# Mutating a nanobody against a Nitrospirales Fe-S cluster protector protein

Target sequence: MAMELCSKCGKPGEPVEEPLYMGKIEPLIKANVCLPCWTEWTNMRVMVINELRLNLGDPSGREQLKQQMWTFLNLPKDE

Starting nanobody, numbered sequentially along the chain: QVQLVESGGGLVQAGGSLRLSCAASGSTSRINKEGWYRQAPGKERELVAAINVRVGNIYYADSVKGRFTISRDNAKNTVYLQMNSLKPEDTAVYYCAATLIYSPERYWGQGTQVTVSS

A model of the two together, with the target as the first chain:
């Protein structure tokens, strides 16, 4: 059954069913983001890493990437 | 554990209006999305309108755009569907649904009948 309202595009969409290996935030992504918008993020992610020259071996680089993802996908904030 | 109770259905002439209400109780602070679905006899349940309580976006099915308005009273944990310019094809059982922030599973109300006569 399609999700009724993707946080990014604001439309119903196909859910993300494959494992994402995102740890504690994976349920949040799957509850809020449709597959097309997740795909858009995976493409944007490559550009973000290259443009900002992120070092993903470094915690600050990983945190910056996470913040870009959160903003791009319009994910709800943690309480 | 969220309970949803719909009200406001009934019989109305074509061109008329109805306002549906869906009151939520239980773990309401974790509600992420709420919406209205409808199911006509012999048809599949379809999404009519939805609201994301936390991020604020709203969706309407093309068949109801411009005629239906979804809104929410956060203090009462109640979502509304204002249905204007009703048509016989809007006849259906209308269901309220909600999801929580970390789960795609839906909680459903019992449904309320809307009948639009010509």
């Amino acid at each position: 059954m399609a999700m009724e309202l993707c946080s990014k595009c604001g439309k119903p969409g196909e859910p993300v069913e494959e494992p994402l290996y995102m740890g504690k935030i994976e349920p949040l992504i799957k509850a809020n983001v449709c597959l097309p918008c997740w795909t858009e993020w995976t493409n944007m992610r490559v550009m973000v890493i290259n443009e900002l020259r992120l070092n993903l071996g470094d915690p600050s680089g990983r945190e910056q990437l996470k913040q870009q993802m959160w903003t791009f996908l319009n994910l709800p904030k943690d309480e | 554990q969220v309970q949803l109770v719909e009200s406001g259905g009934g019989l109305v002439q074509a061109g008329g209006s109805l306002r549906l209400s869906c009151a939520a109780s239980g773990s309401t602070s974790r509600i992420n999305k709420e919406g209205w679905y409808r199911q006509a006899p012999g048809k599949e349940r379809e999404l009519v309108a939805a609201i994301n309580v936390r991020v604020g976006n709203i969706y309407y099915a093309d068949s109801v755009k411009g005629r239906f308005t979804i809104s929410r009273d956060n203090a009462k944990n109640t979502v509304y569907l204002q249905m204007n310019s009703l048509k016989p094809e809007d006849t259906a059982v209308y269901y309220c649904a909600a999801t929580l922030i970390y789960s795609p599973e839906r909680y459903w109300g019992q449904g309320t009948q809307v009948t639009v006569s010509s």

All structures and binding outcomes here are computed rather than measured.

## Asparagine 52 to lysine, tyrosine 102 to isoleucine

Consider first the Lys52/Ile102 design, which is predicted to hurt binding. In the starting baseline, Asn52 in CDR2 rests against target Leu5, while Tyr102 in CDR3 meets target Leu28 and hydrogen-bonds to Asp78. The mutant cannot be placed reliably on the target, so its contacts are unknown.

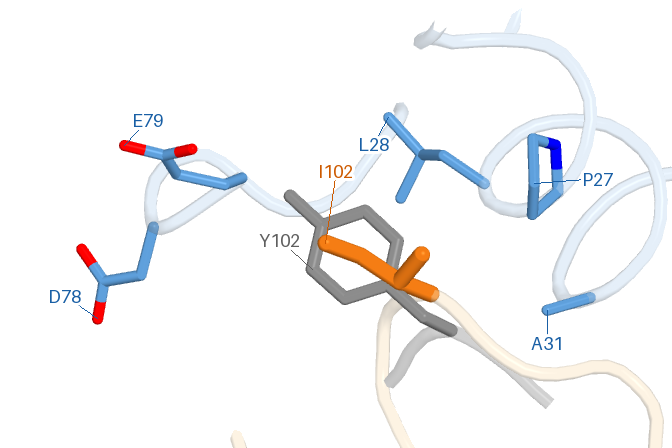
Tyrosine 102 to isoleucine near target Leu28 and Asp78, with old side chains gray, new ones orange and target residues blue. In every panel, a dashed line is a polar contact in that particular model; a bond that most other predictions lack is treated as absent in the text.

## Isoleucine 101 to proline, tyrosine 102 to valine, serine 103 to threonine

Where these CDR3 mutations are made, predicted affinity slips. Ile101 normally lies against target Leu28 and Pro76, and Ser103 grazes Ala31. No dependable complex emerges. Proline may distort the loop, and valine cannot supply tyrosine's hydrogen bond.

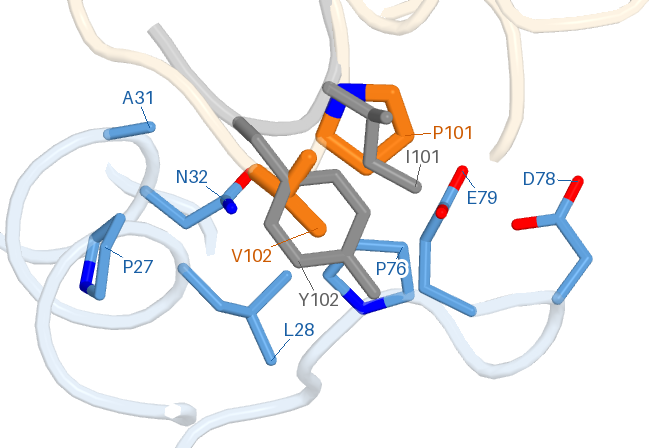
Isoleucine 101 to proline and tyrosine 102 to valine, near target Leu28, Pro76 and Asp78.

## Isoleucine 51 to proline, arginine 106 to valine

For this variant, predicted binding deteriorates, and its placement is uncertain. Ile51 only brushes target Leu5, but Arg106 in CDR3 contacts target Met1, hydrogen-bonds to the Ala2 backbone and forms a salt bridge with Glu4. Valine offers neither charge nor reach, while proline could disturb CDR2.

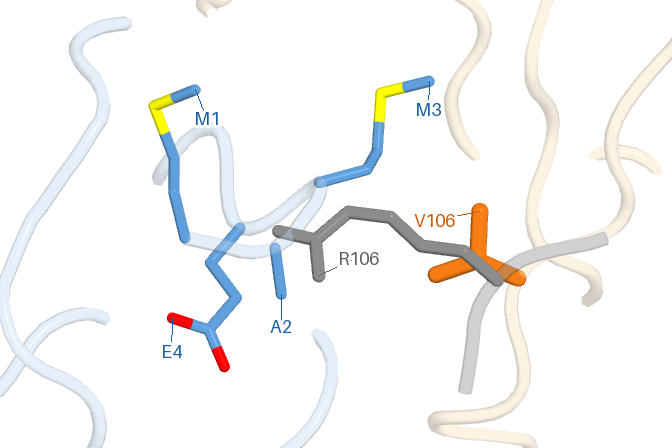
Arginine 106 to valine, near target Met1, Ala2 and Glu4.

## Asparagine 52 to tryptophan, tyrosine 102 to glutamine

The expectation is that this pair weakens binding. No convincing arrangement is found. Tryptophan may be too bulky beside target Leu5, and glutamine lacks the ring that meets target Leu28.

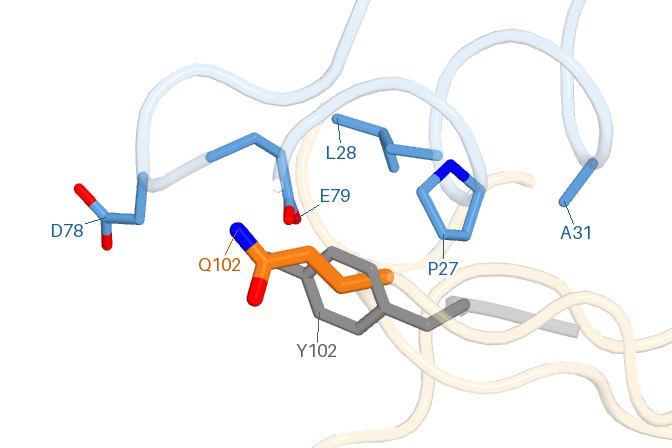
Tyrosine 102 to glutamine, near target Leu28 and Asp78.

## Valine 55 to isoleucine, isoleucine 101 to phenylalanine

Take next the Ile55/Phe101 design, which is predicted to hurt binding. Both original residues touch target Pro76, and Val55 in CDR2 also meets target Asn74. Enlarging both may crowd this patch, although the modelled complex is too uncertain to tell.

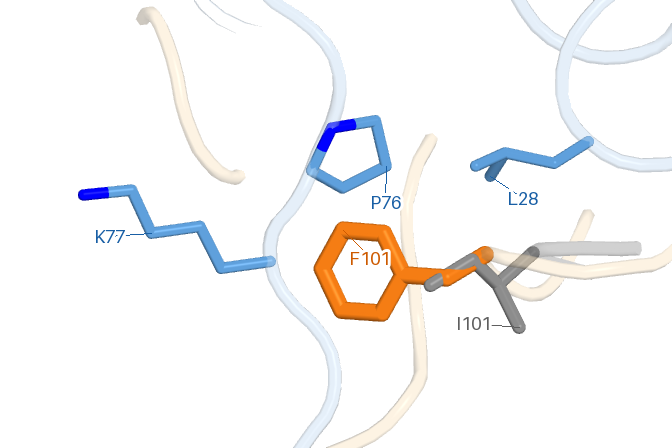
Isoleucine 101 to phenylalanine, near target Leu28 and Pro76.

## Serine 29 to glutamine, isoleucine 51 to aspartate

With these mutations, predicted affinity is essentially preserved. Ser29 in CDR1 has no lasting contact, and Gln29 only skims target Glu79. Asp51, like isoleucine, hardly reaches target Leu5. Both positions seem peripheral, and the baseline stays.

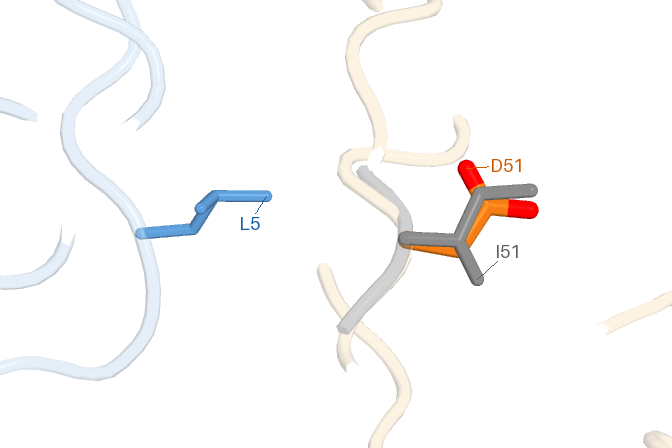
Isoleucine 51 to aspartate, near target Leu5.

## Asparagine 57 to leucine, leucine 100 to glycine

For the Leu57/Gly100 variant, predicted binding improves greatly, and it becomes the baseline. Asn57 in CDR2 touches target Leu5 and Gly10 and hydrogen-bonds to the Cys6 and Ser7 backbone. Leucine gives up those bonds and lies against target Leu5 and Ser7, which may suit a nonpolar side chain.

In CDR3, Leu100 has no stable contact, whereas Gly100 grazes target Ala31, and the binder's Pro104 now settles against that alanine. Glycine may let the loop fit better, but the two contributions cannot be separated.

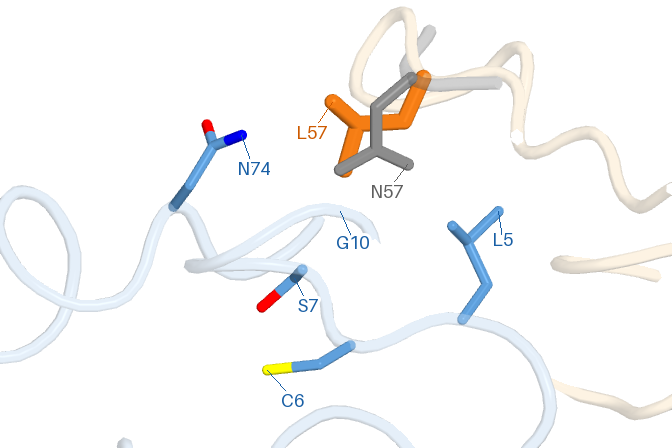
Asparagine 57 to leucine, near target Leu5, Cys6, Ser7 and Gly10.

## Leucine 57 to arginine, isoleucine 101 to phenylalanine

These mutations are expected to weaken binding severely, and no reliable complex results. Arginine brings charge to leucine's place by target Leu5 and Ser7, while phenylalanine again adds bulk near target Leu28 and Pro76. Either could be responsible.

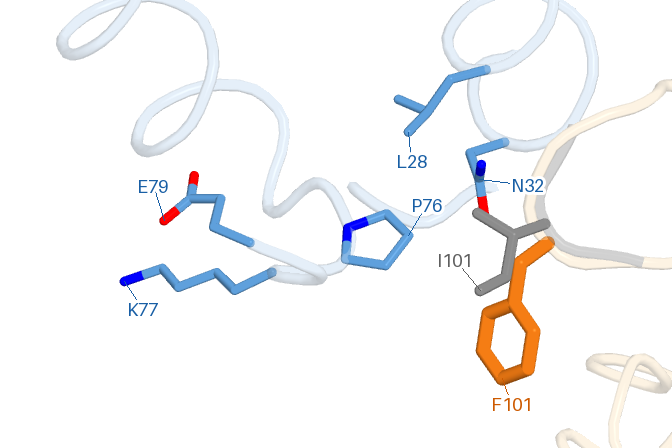
Isoleucine 101 to phenylalanine, near target Leu28, Asn32 and Pro76.

## Lysine 33 to arginine, serine 103 to aspartate

Now consider Arg33 with Asp103, a pairing predicted to hurt binding. In CDR1, arginine keeps lysine's contact with target Leu5 and hydrogen bond to the Ala31 backbone, and adds a salt bridge with Glu4. Asp103, like serine, only brushes target Ala31. The binder's Ile101 loses target Leu28, but the contacts do not clearly explain the decline.

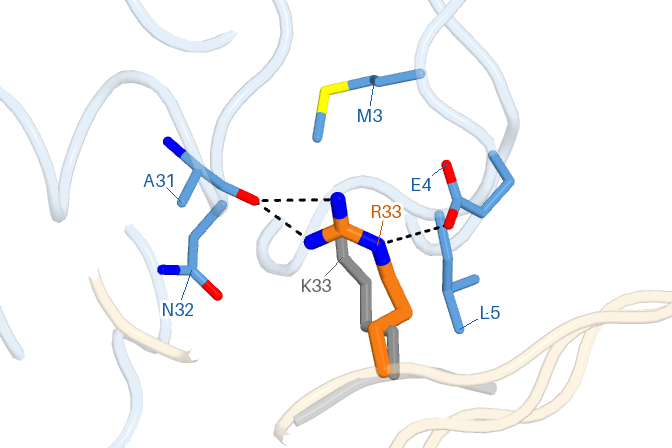
Lysine 33 to arginine, near target Glu4, Leu5 and Ala31.

## Lysine 33 to histidine, leucine 57 to histidine

Where both histidines are introduced, predicted affinity drops steeply and the binding geometry is unresolved. Histidine is shorter than lysine and mostly uncharged, so it may miss the target Ala31 backbone. It is also a polar substitute for leucine beside target Leu5.

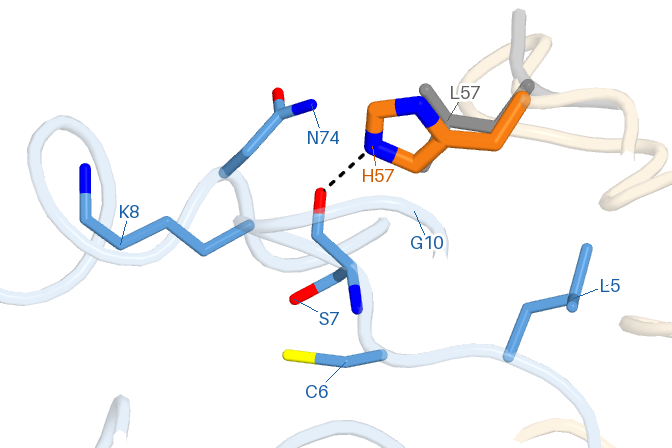
Leucine 57 to histidine, near target Leu5 and Ser7.

## Valine 55 to serine, proline 104 to threonine

For this variant, predicted binding persists about unchanged, so the baseline stands. Ser55 loses valine's contacts with target Asn74 and Pro76, and Thr104 only skims target Lys30 and Ala31. A new hydrogen bond from the binder's Thr99 to target Glu4 may compensate.

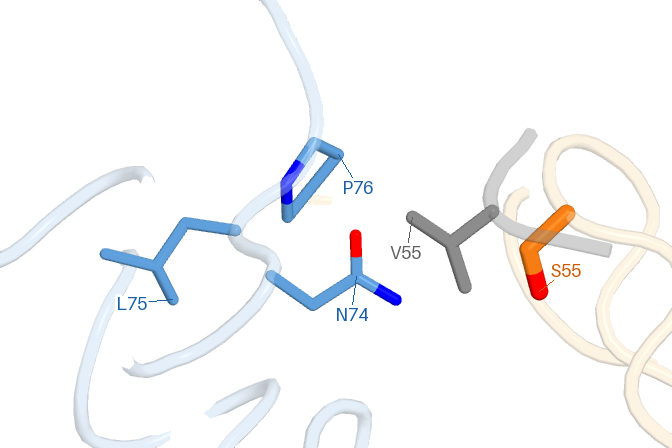
Valine 55 to serine, near target Asn74 and Pro76.

## Lysine 33 to glycine, valine 55 to lysine

The prediction is that this pair weakens binding sharply. Gly33 loses lysine's hold on target Leu5 and Ala31. Lys55 leaves target Asn74 and Pro76 to touch Ser7 and hydrogen-bond with the target's Leu5 backbone and Asn32. The binder's Leu47, Arg54 and Leu57 also lose contacts, suggesting a shifted interface.

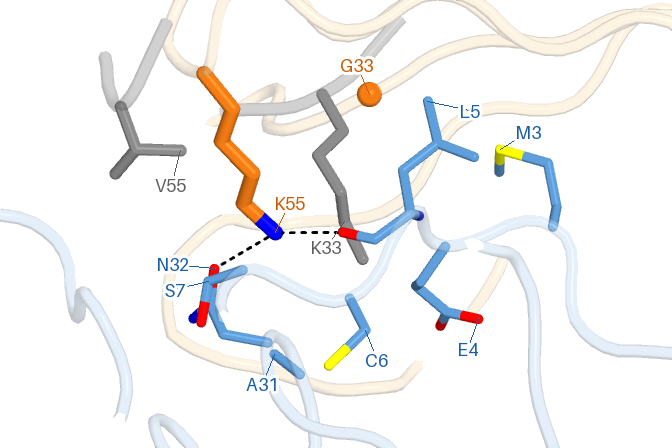
Valine 55 to lysine and lysine 33 to glycine, near target Leu5, Ser7, Ala31 and Asn32.

## Isoleucine 51 to methionine, tyrosine 102 to serine

Turn to the Met51/Ser102 design, which is predicted to help binding and becomes the baseline. Met51 remains marginal beside target Leu5. Ser102 keeps target Leu28 but gives up tyrosine's Pro27 contact and Asp78 hydrogen bond, so that bond appears dispensable. Target Glu4 gains a salt bridge from the binder's Lys33 and a hydrogen bond from its Thr99, perhaps because the smaller serine lets the nanobody settle differently.

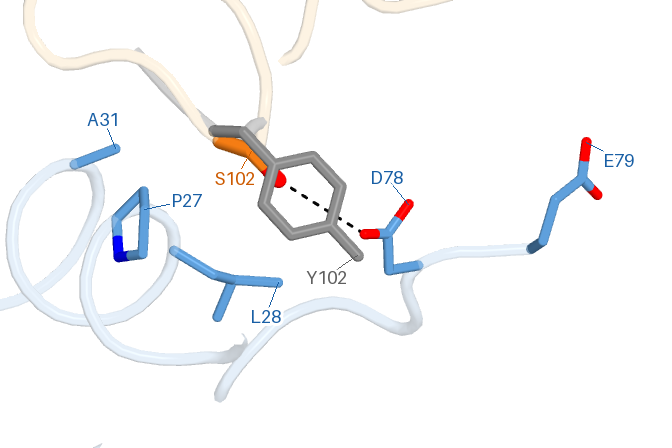
Tyrosine 102 to serine, near target Pro27, Leu28 and Asp78.

## Methionine 51 to isoleucine, isoleucine 101 to valine

With this pair, predicted affinity holds about level, and neither mutation is kept. Position 51 still just brushes target Leu5. The shorter Val101 loses target Leu28 and Asp78 but retains Pro76 and a backbone hydrogen bond to target Asn32, which may be the contacts that matter more.

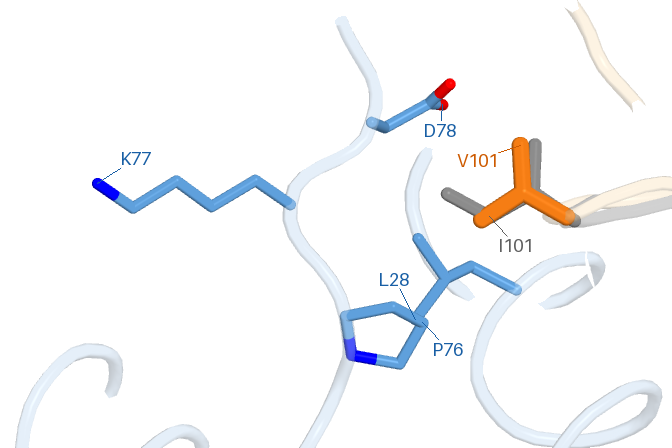
Isoleucine 101 to valine, near target Leu28, Pro76 and Asp78.

## Threonine 28 to valine, isoleucine 101 to valine, proline 104 to glutamate

For this triple variant, predicted binding deteriorates greatly, with no trustworthy placement. Thr28 in CDR1 has no persistent contact, Pro104 only grazes target Ala31, and Val101 is tolerated in the preceding design. The old contacts therefore leave the loss unexplained.

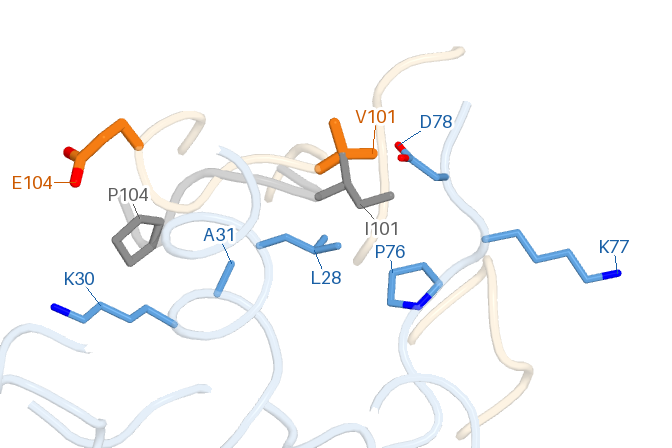
Isoleucine 101 to valine and proline 104 to glutamate, near target Lys30, Ala31 and Pro76.

## Arginine 30 to histidine, alanine 50 to tryptophan, proline 104 to valine

These mutations are expected to weaken binding. His30 in CDR1 loses arginine's salt bridge with target Asp78. Trp50 in CDR2 extends alanine's contact from target Leu5 to Glu4, and Val104 rests against target Ala31. However, the Lys33 salt bridge to target Glu4 disappears, as does the hydrogen bond between binder Asn32 and target Asn32. The added packing apparently cannot repay these polar losses.

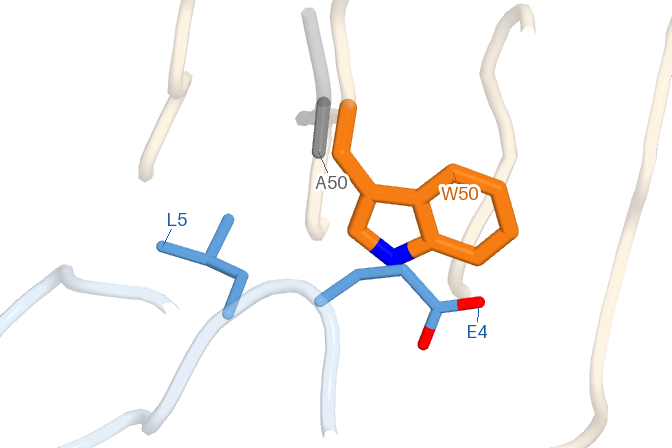
Alanine 50 to tryptophan, near target Glu4 and Leu5.

## Lysine 33 to histidine, alanine 50 to serine, leucine 57 to tryptophan

Consider the His33/Ser50/Trp57 design, which is predicted to hurt binding badly. No credible complex forms in the model. Histidine is a poor replacement in the salt bridge to target Glu4, while serine adds polarity and tryptophan adds bulk beside target Leu5.

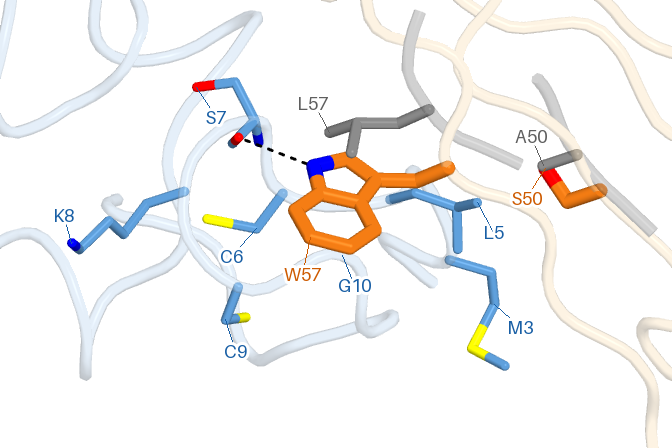
Leucine 57 to tryptophan and alanine 50 to serine, near target Leu5 and Ser7.

## Isoleucine 101 to valine, proline 104 to glutamate, glutamate 105 to arginine

Where these CDR3 mutations are made, predicted affinity climbs, giving a new baseline. Val101 again keeps target Pro76 and Asn32. Glu104 trades proline's faint Ala31 contact for packing against target Lys30, whose charge it complements, although no salt bridge appears. The binder's Arg30 and Arg54 gain hydrogen bonds to the target Glu79 backbone.

Position 105 has no steady contact before or after. Yet Val101 and Glu104 fare poorly alongside Val28 and Glu105, so either Val28 is harmful or Arg105 helps indirectly, perhaps by offsetting the added negative charge.

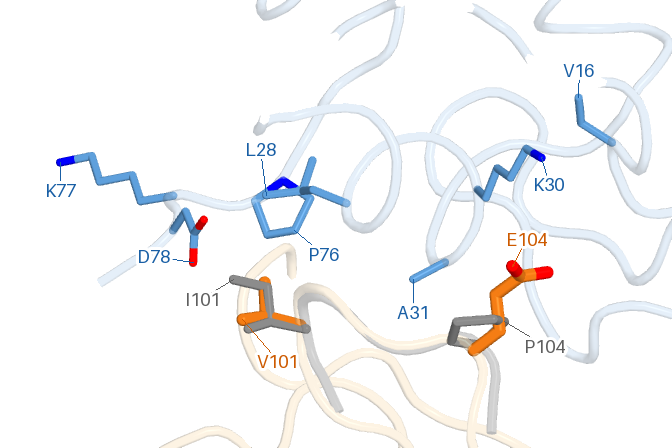
Isoleucine 101 to valine and proline 104 to glutamate, near target Lys30, Ala31 and Pro76.

## Asparagine 32 to histidine, leucine 57 to glutamine, arginine 106 to lysine

For this variant, predicted binding deteriorates sharply. His32 in CDR1 loses the hydrogen bond to target Asn32. Lys106 keeps the salt bridge to target Glu4 but not arginine's Met1 and Ala2 contacts, and the binder's Lys33 loses Glu4. Gln57 still touches target Ser7 and restores hydrogen bonds to the Cys6 and Ser7 backbone, apparently without offsetting these losses.

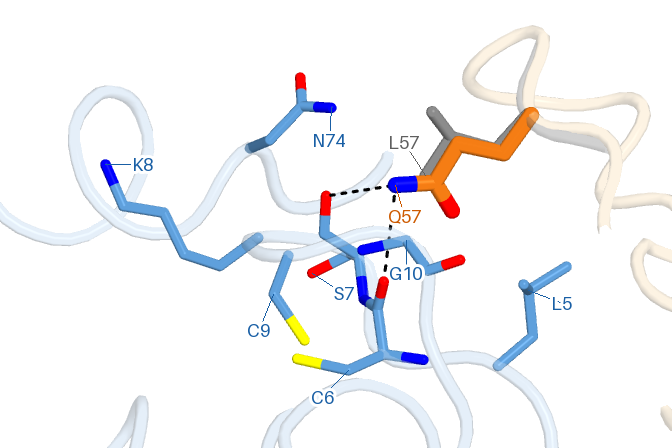
Leucine 57 to glutamine, near target Cys6 and Ser7.

## What the predictions favor

The best design carries Met51, Leu57, Gly100, Val101, Ser102, Glu104 and Arg105. Its interface is modelled with confidence, and it is predicted to bind far better than the starting nanobody.

Final sequence: QVQLVESGGGLVQAGGSLRLSCAASGSTSRINKEGWYRQAPGKERELVAAMNVRVGLIYYADSVKGRFTISRDNAKNTVYLQMNSLKPEDTAVYYCAATGVSSERRYWGQGTQVTVSS

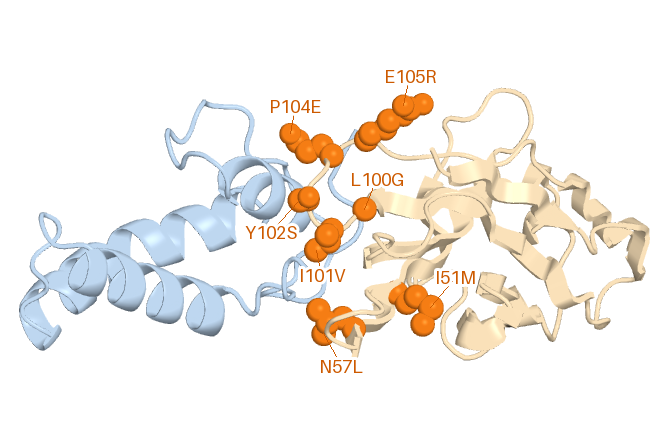
The whole final complex, with the target pale blue, the binder pale orange and side chains that differ from the start as orange spheres.

The predictions favor long, positively charged side chains facing the target's acidic residues: Lys33 and Arg106 at target Glu4, and Arg30 at target Asp78. The binder's Arg54 reaches the target's Lys77 and Glu79 backbone, while its Asn32 and Thr99 hydrogen-bond to target Asn32 and Glu4, respectively.

Modest side chains suit the packing sites: Ala50 at target Leu5, Leu57 at Ser7, Val55 and Val101 at Pro76, and Ser102 at Leu28. Glu104 lies against target Lys30, and the binder's Leu47 and Tyr59 cover target Pro12. Position 51 appears tolerant.

Because every design combines mutations, individual preferences remain inferences. The predictions argue against replacing Lys33 or Arg106, even conservatively, exchanging Leu57 for a polar or aromatic residue, adding bulk at positions 50, 52 or 101, and placing proline at 51 or 101.